# Designing a minibinder for a DUF5017 domain-containing protein from Cytophagales

Target sequence: MKKHIPLLAMLLLLLWSCDKTTDDVLPASFKQFQLYPDDIYIINANSDWINRLDVLANDSVKVQVDVTYTEPLHGDLHPEFDGPGTMGYKPHTDFAGLDSLYYTVCVGKDCQTEKVRLIVEKPGDPNECKTVLGQDSLTTKKNTPGQVRIFLNDTICFGENYGGNSIESPRLGTFETIEYSGSYKNTIYVYYPPKDYVGQDSFRYRVYTSRDRSTYEEVIVTVTVTE

Starting binder sequence: MEKIIDLEEEIDELVEEVSEEKYLDILLVEVDGFLYQYPLEKRNKENIRRIFEDIIENEKGKEAKLFLPGGRIYRLKIKE

Co-folded model of the target and the binder:
């Protein structure tokens, strides 16, 4: 008597998951179900902070779903904060580098699995640092929101004289933010062009190098809205 | 989930509340069409209080919006 349970169990699971729900449901709605890879930055200050992931934020999932996760190698997962995809992550003490996990979403028999890369960084040394801001730009089609993470190409020094960052509203369109924990680099700015507009827009952001905001570095983010 | 805070009078309670937000690592404050961001790399009450003190000093007589997890928005009233 033997045990080929691993192979047989895996085969049965595959057969079982493919079972009968092939009716119809719905081609068009399933086509809008799409997962995308995530790059999430985490500053590891060796605290008890649990970082909120949101692996579905960049995805086109329009129905209520459950999300399952693999275990990362260099951190611990914690229960979801406030809905599907909002798992907590805490890097292991002193870790810096690349960690990863996979998440899976199924709608009926249609399952997709996608990778989350966790880029774990140490806090900068305020005594050895100079704030340097990179160029940023955004292109989107008319009537279509566009997204940008303006801080990904920046070095920001958080020493005693750091006075925060500011972003001025665009002249023509509007924006909103999608907050992420882990690092300021994760914040997504969503630009909404004016209705039917084609052309240019811009907004300015600053990183203050004094607490009274009298000194700063700044970048003008250019926005191009196309047909 | 909107709440109104007289910032100078309620700063101690607000600092305590923010310091207990284990899932907050960037403080977002909007004033006059500008969105201000304060990363909380070292989340301690001294750093959080320092941020609110800077807002008080820089935004006298204005109203700000503080954005917190879960879609909460606190309106911070700042005295002259």
């Amino acid at each position: 008597m033997k045990k080929h349970i691993p192979l047989l169990a895996m085969l049965l699971l595959l057969l079982w998951s493919c079972d009968k729900t092939t009716d119809d449901v719905l081609p068009a709605s399933f086509k809008q179900f799409q997962l995308y890879p995530d790059d999430i930055y985490i500053i590891n200050a060796n605290s008890d902070w649990i970082n909120r992931l949101d692996v579905l934020a960049n995805d086109s999932v329009k129905v209520q779903v459950d999300v399952t996760y693999t275990e990362p190698l260099h951190g611990d997962l914690h229960p979801e904060f406030d809905g599907p995809g909002t798992m907590g992550y805490k890097p292991h003490t002193d870790f810096a580098g690349l960690d990863s996990l996979y998440y899976t979403v199924c709608v009926g028999k249609d399952c997709q699995t996608e990778k989350v890369r966790l880029i774990v960084e140490k806090p900068g040394d305020p005594n050895e640092c100079k704030t340097v801001l990179g160029q940023d730009s955004l292109t989107t089609k008319k009537n279509t929101p566009g997204q940008v993470r303006i801080f990904l190409n920046d070095t920001i020094c958080f020493g005693e004289n750091y006075g925060g960052n500011s972003i001025e509203s665009p002249r023509l369109g509007t924006f909103e933010t999608i907050e992420y924990s882990g690092s300021y680099k994760n914040t997504i700015y969503v630009y909404y062009p004016p209705k039917d507009y084609v052309g240019q827009d811009s907004f300015r952001y600053r990183v203050y190098t004094s607490r009274d905001r009298s000194t700063y570095e700044e970048v003008i983010v250019t926005v191009t809205v196309t047909e | 989930m909107e709440k109104i805070i007289d910032l100078e009078e309620e700063i101690d309670e607000l600092v305590e509340e923010v310091s207990e937000e284990k899932y907050l690592d960037i403080l977002l404050v909007e004033v006059d069409g500008f969105l201000y961001q304060y990363p909380l790399e070292k989340r301690n009450k001294e750093n959080i209080r320092r941020i609110f003190e800077d807002i008080i000093e820089n935004e006298k007589g204005k109203e700000a919006k503080l954005f917190l997890p879960g879609g909460r928005i606190y309106r911070l009233k700042i005295k002259e």

All structures and binding effects described here come from computation, not from experiment.

## N58->G

Q: Binder helix residue N58 hydrogen-bonds to the backbone of target R211 and rests against target D212 and R213. What does N58->G do?

A: The change is expected to hurt, and the starting design remains the parent sequence. The mutant cannot be placed reliably on the target. Glycine probably gives up useful side-chain contact and may also loosen the helix.

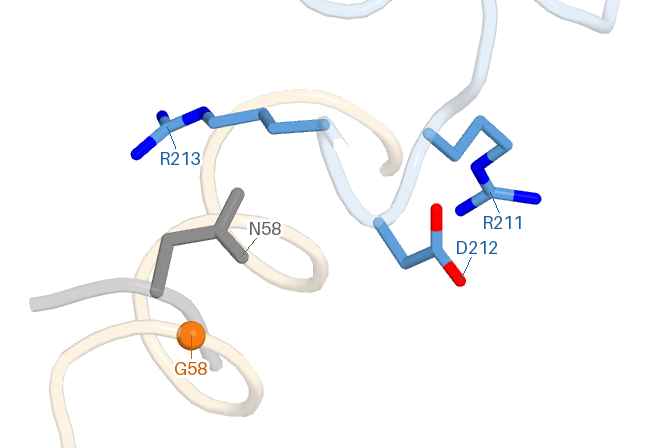
N58->G beside target R211, D212 and R213, with the old side chain in gray, the new one in orange and target residues in blue. These views use one predicted model apiece and draw its polar contacts as dashes; the discussion ignores those that don't recur across predictions.

## D54->E

Q: In the same binder helix, D54 forms a salt bridge with target R211. How does D54->E fare?

A: The mutant is predicted to bind far more weakly and is discarded. No trustworthy binding arrangement emerges. Since the charge is unchanged, the extra methylene may put the carboxylate in a poor position to meet R211.

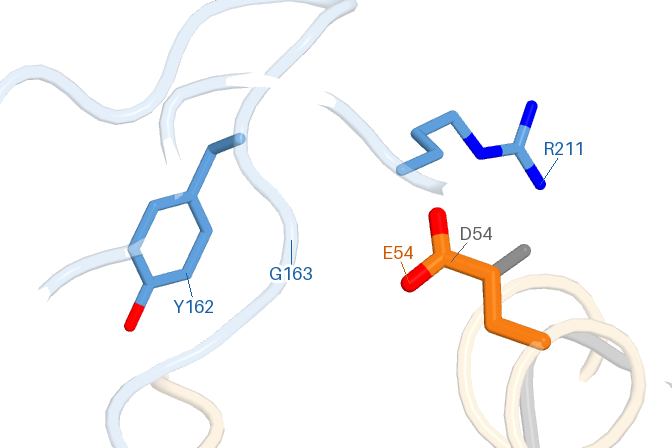
D54->E laid onto the earlier design's pose, with target Y162, G163 and R211.

## L28->K

Q: L28, on the binder's second strand, lies against target E179. What follows from L28->K?

A: The change is predicted to stabilize the complex greatly, and this mutant becomes the parent sequence. K28 keeps the contact with E179, adds a salt bridge to it and hydrogen-bonds to target T177. Giving this acidic spot a positive partner likely outweighs the loss of a hydrogen bond between binder Q37's backbone and target Y162.

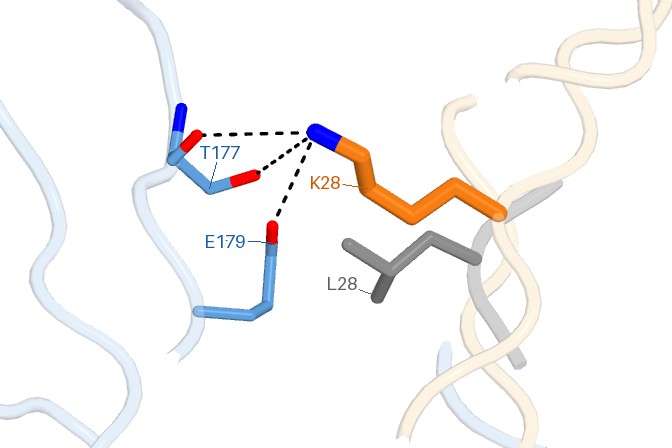
L28->K with target T177 and E179.

## Q37->N

Q: Q37, on the binder's third strand, pairs backbones with target N165 and hydrogen-bonds to target T177 and E179. What is the effect of Q37->N?

A: Predicted binding is about the same, so Q37 stays. The shorter amide keeps the backbone pairing and trades its T177 and E179 bonds for one to N165, which may compensate. Several other contacts disappear at no evident net cost, including the pairing of binder L35 with target I167.

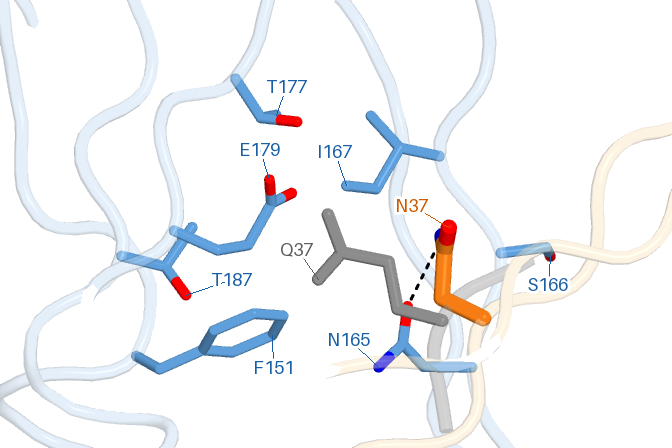
Q37->N among target residues including N165, T177 and E179.

## Y36->K

Q: Binder Y36 sits against target S166, Y208 and R213, and hydrogen-bonds to R213. What happens with Y36->K?

A: The calculation strongly disfavors the change, and it is dropped. The mutant's position on the target is uncertain. Lysine removes a broad ring and brings positive charge toward R213, either of which could be responsible.

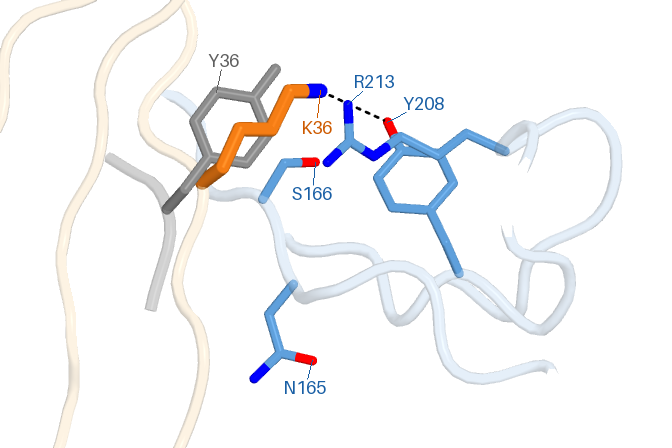
Y36->K with target N165, S166, Y208 and R213.

## E41->D

Q: Binder loop residue E41 touches target I43, P123 and F158. How does E41->D affect the complex?

A: It is predicted to destabilize the complex, so E41 is retained. D41 makes no consistent target contact, suggesting that aspartate is too short to reach this nonpolar patch. Binder K42 gains contact with target W49, but binder D25 loses a hydrogen bond to target G182, and binder P39 leaves target Y184.

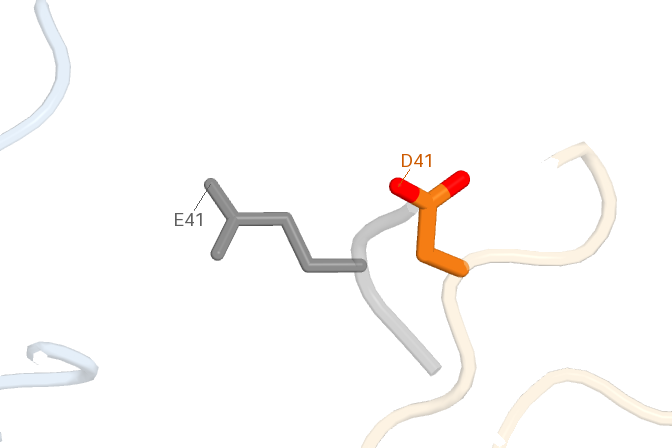
E41->D with the old binder laid onto the new pose, and no target residue near enough to be drawn.

## Y38->H

Q: Binder Y38 lies over target G164 and hydrogen-bonds to target R213. What does Y38->H do?

A: The change is computed to be highly unfavorable and is not kept. H38 only grazes target Y162, G163 and G164, and the R213 bond is gone, as is binder I26's contact with target E179. Glycines leave the target backbone exposed, and the smaller ring probably cannot both cover it and reach R213.

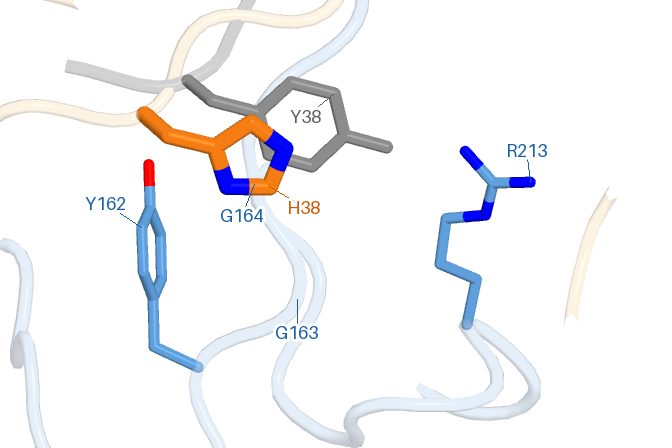
Y38->H with target Y162, G163, G164 and R213.

## R50->Q

Q: Binder helix residue R50 hydrogen-bonds to the backbone of target E160 and Y162, and touches the similarly charged target R211. How does R50->Q compare?

A: The calculation shows no clear preference, and the parent sequence stands. Q50 gives up those backbone bonds but hydrogen-bonds to R211. That bond, along with relief from charge repulsion, may balance the loss.

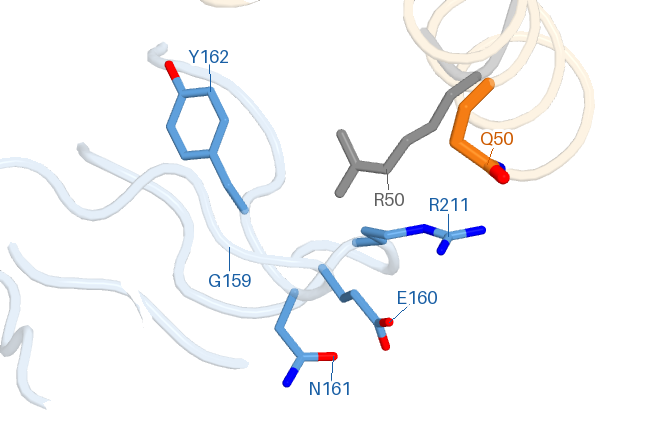
R50->Q near target residues including E160, Y162 and R211.

## F34->D

Q: F34, on the binder's third strand, rests against target E168. What comes of F34->D?

A: The mutant is predicted to bind more tightly and becomes the parent sequence, now carrying K28 and D34. The contacts do not explain the gain: D34 puts negative charge near E168, and binder P39 loses its contact with target Y184.

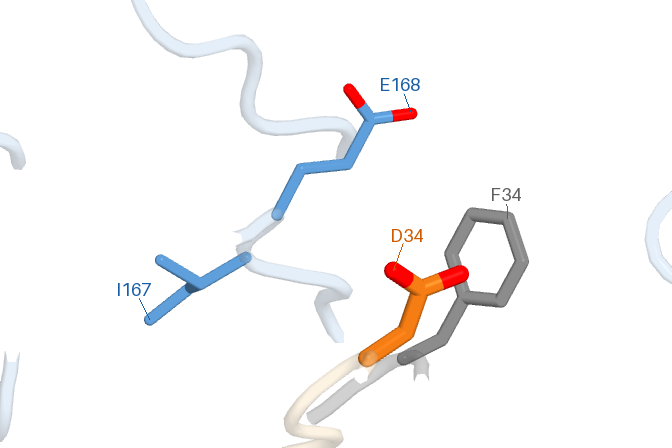
F34->D with target I167 and E168.

## N58->G with K28 and D34

Q: Binder N58 still bonds to the backbone of target R211 and touches target D212 and R213. What does N58->G do in this parent sequence?

A: Again the calculation disfavors it, and N58 stays. This time the model shows G58 making a backbone hydrogen bond to R213, while binder L35 gains contact with target I167. These apparently cannot make up for the missing side chain.

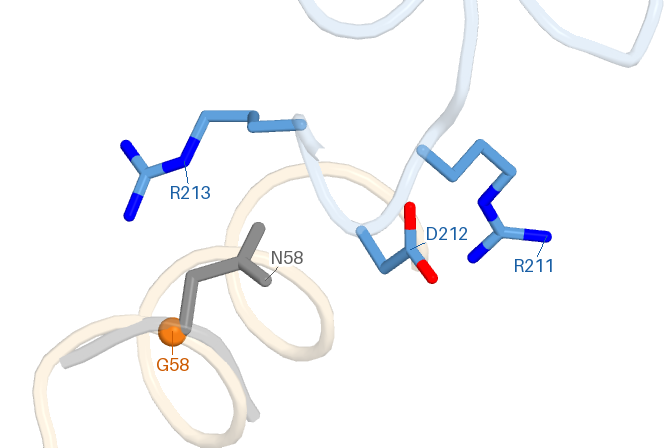
N58->G with target R211, D212 and R213.

## N58->L

Q: Binder N58 offers both a hydrogen bond to target R211 and bulk against target D212 and R213. What happens with N58->L?

A: The change is expected neither to help nor to hurt, and is not adopted. Leucine loses the hydrogen bond but still touches D212 and R213. Together with the glycine mutants, this suggests that filling the space or supporting the helix matters more than that bond.

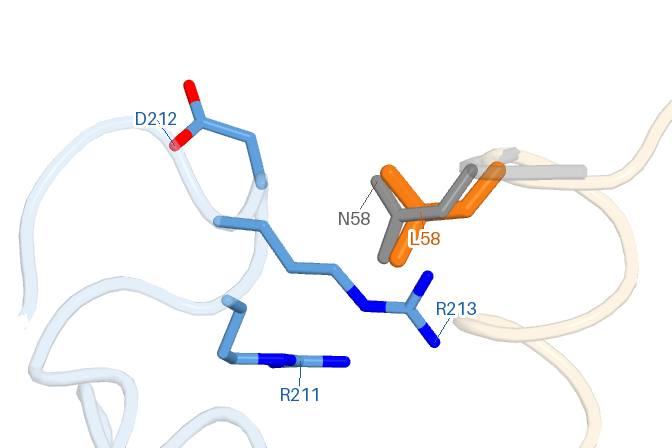
N58->L with target R211, D212 and R213.

## L35->M

Q: Binder L35 pairs backbones with target I167, and its side chain meets target F175 and T177. How does L35->M fare?

A: Predicted binding is essentially unchanged, so the parent sequence keeps L35. Methionine preserves the pairing and the F175 contact, which may be enough, although the T177 contact and binder Q37's bond to target E179 are lost.

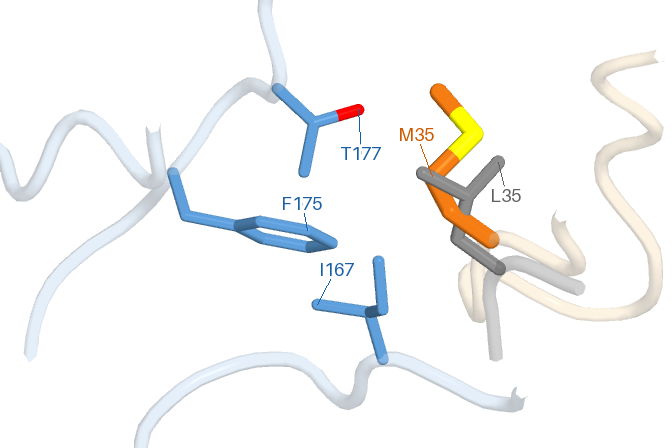
L35->M with target I167, F175 and T177.

## Y36->F

Q: Binder Y36 now touches target S166 and R213, and hydrogen-bonds to the latter. What is the effect of Y36->F?

A: The change is computed to be roughly neutral and is not carried forward. F36 touches both residues without the hydrogen bond. Binder Y23 loses contact with target D82, and binder K28 loses its bond to the backbone of target T177. Compared with the lysine mutant, this suggests that an uncharged ring matters more than the hydroxyl.

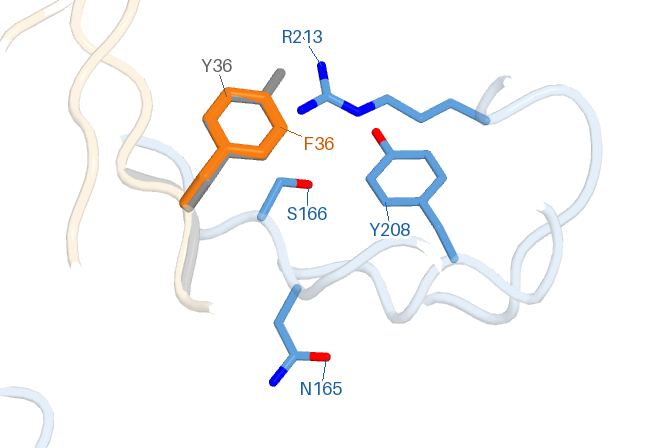
Y36->F with target N165, S166, Y208 and R213.

## L35->V

Q: Binder L35 sits against target F175 and T177 while pairing backbones with target I167. What follows from L35->V?

A: The change is expected to help, and V35 joins the parent sequence. Valine keeps all these contacts and also nestles against I167. Binder D34 gains a hydrogen bond to the backbone of target S169, while binder Y23 leaves target D82. Compact and beta-branched, valine may suit this strand better than leucine or methionine.

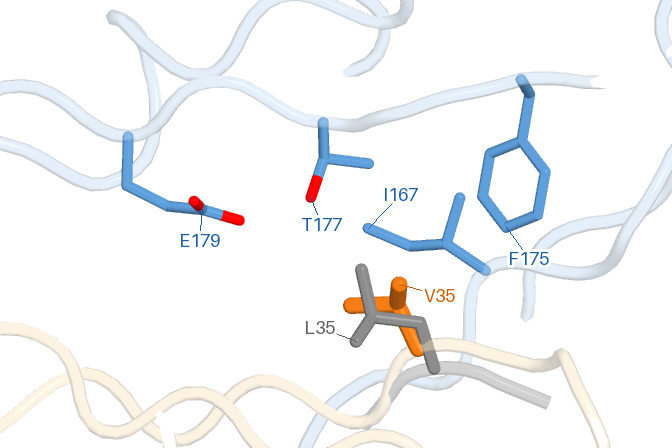
L35->V with target I167, F175, T177 and E179.

## R50->W

Q: Binder R50 now hydrogen-bonds to the backbone of target E160 and lies against target R211. What does R50->W do?

A: The mutant is predicted to bind more weakly and is set aside. W50 touches E160 and R211 but hydrogen-bonds to neither. Binder Q37 gains contact with target I167 and E179 but loses a hydrogen bond to target N165. Arginine and glutamine each find a bonding partner here, so the site probably prefers a flexible polar side chain.

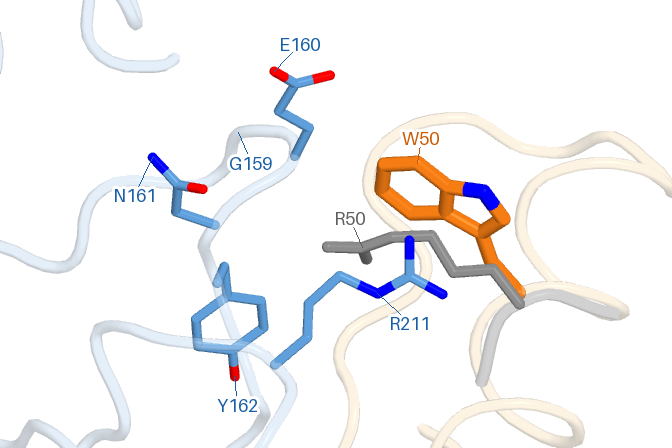
R50->W near target residues including E160, Y162 and R211.

## What the predictions favor

The best design combines L28->K, F34->D and L35->V. It is predicted to bind far more tightly than the starting design, with a confidently modelled interface.

Final binder sequence: MEKIIDLEEEIDELVEEVSEEKYLDILKVEVDGDVYQYPLEKRNKENIRRIFEDIIENEKGKEAKLFLPGGRIYRLKIKE

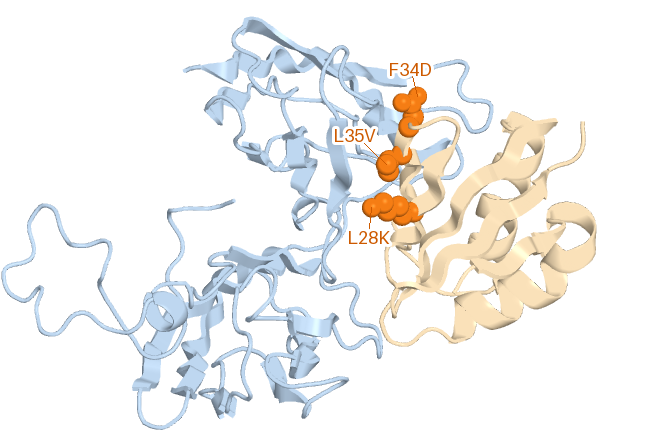
The final complex, with the target in pale blue, the binder in pale orange and side chains that differ from the start as orange spheres.

The modelled interface centers on the binder's third strand, where V35 and Q37 pair backbones with target I167 and N165. The predictions favor a compact nonpolar side chain at binder position 35, either amide at 37, an aromatic ring at 36 and tyrosine at 38. They strongly favor lysine over leucine at 28, facing target T177 and E179. Aspartate is preferred to phenylalanine at 34, for unclear reasons.

Around target R211 to R213, the predictions favor aspartate at binder position 54, a flexible polar residue at 50, and asparagine or leucine at 58. Binder position 41 appears to need glutamate's reach toward target F158.

On this computed evidence, a binder should avoid lysine at 36, histidine at 38, tryptophan at 50 and glycine at 58, as well as a longer acid at 54 or a shorter one at 41.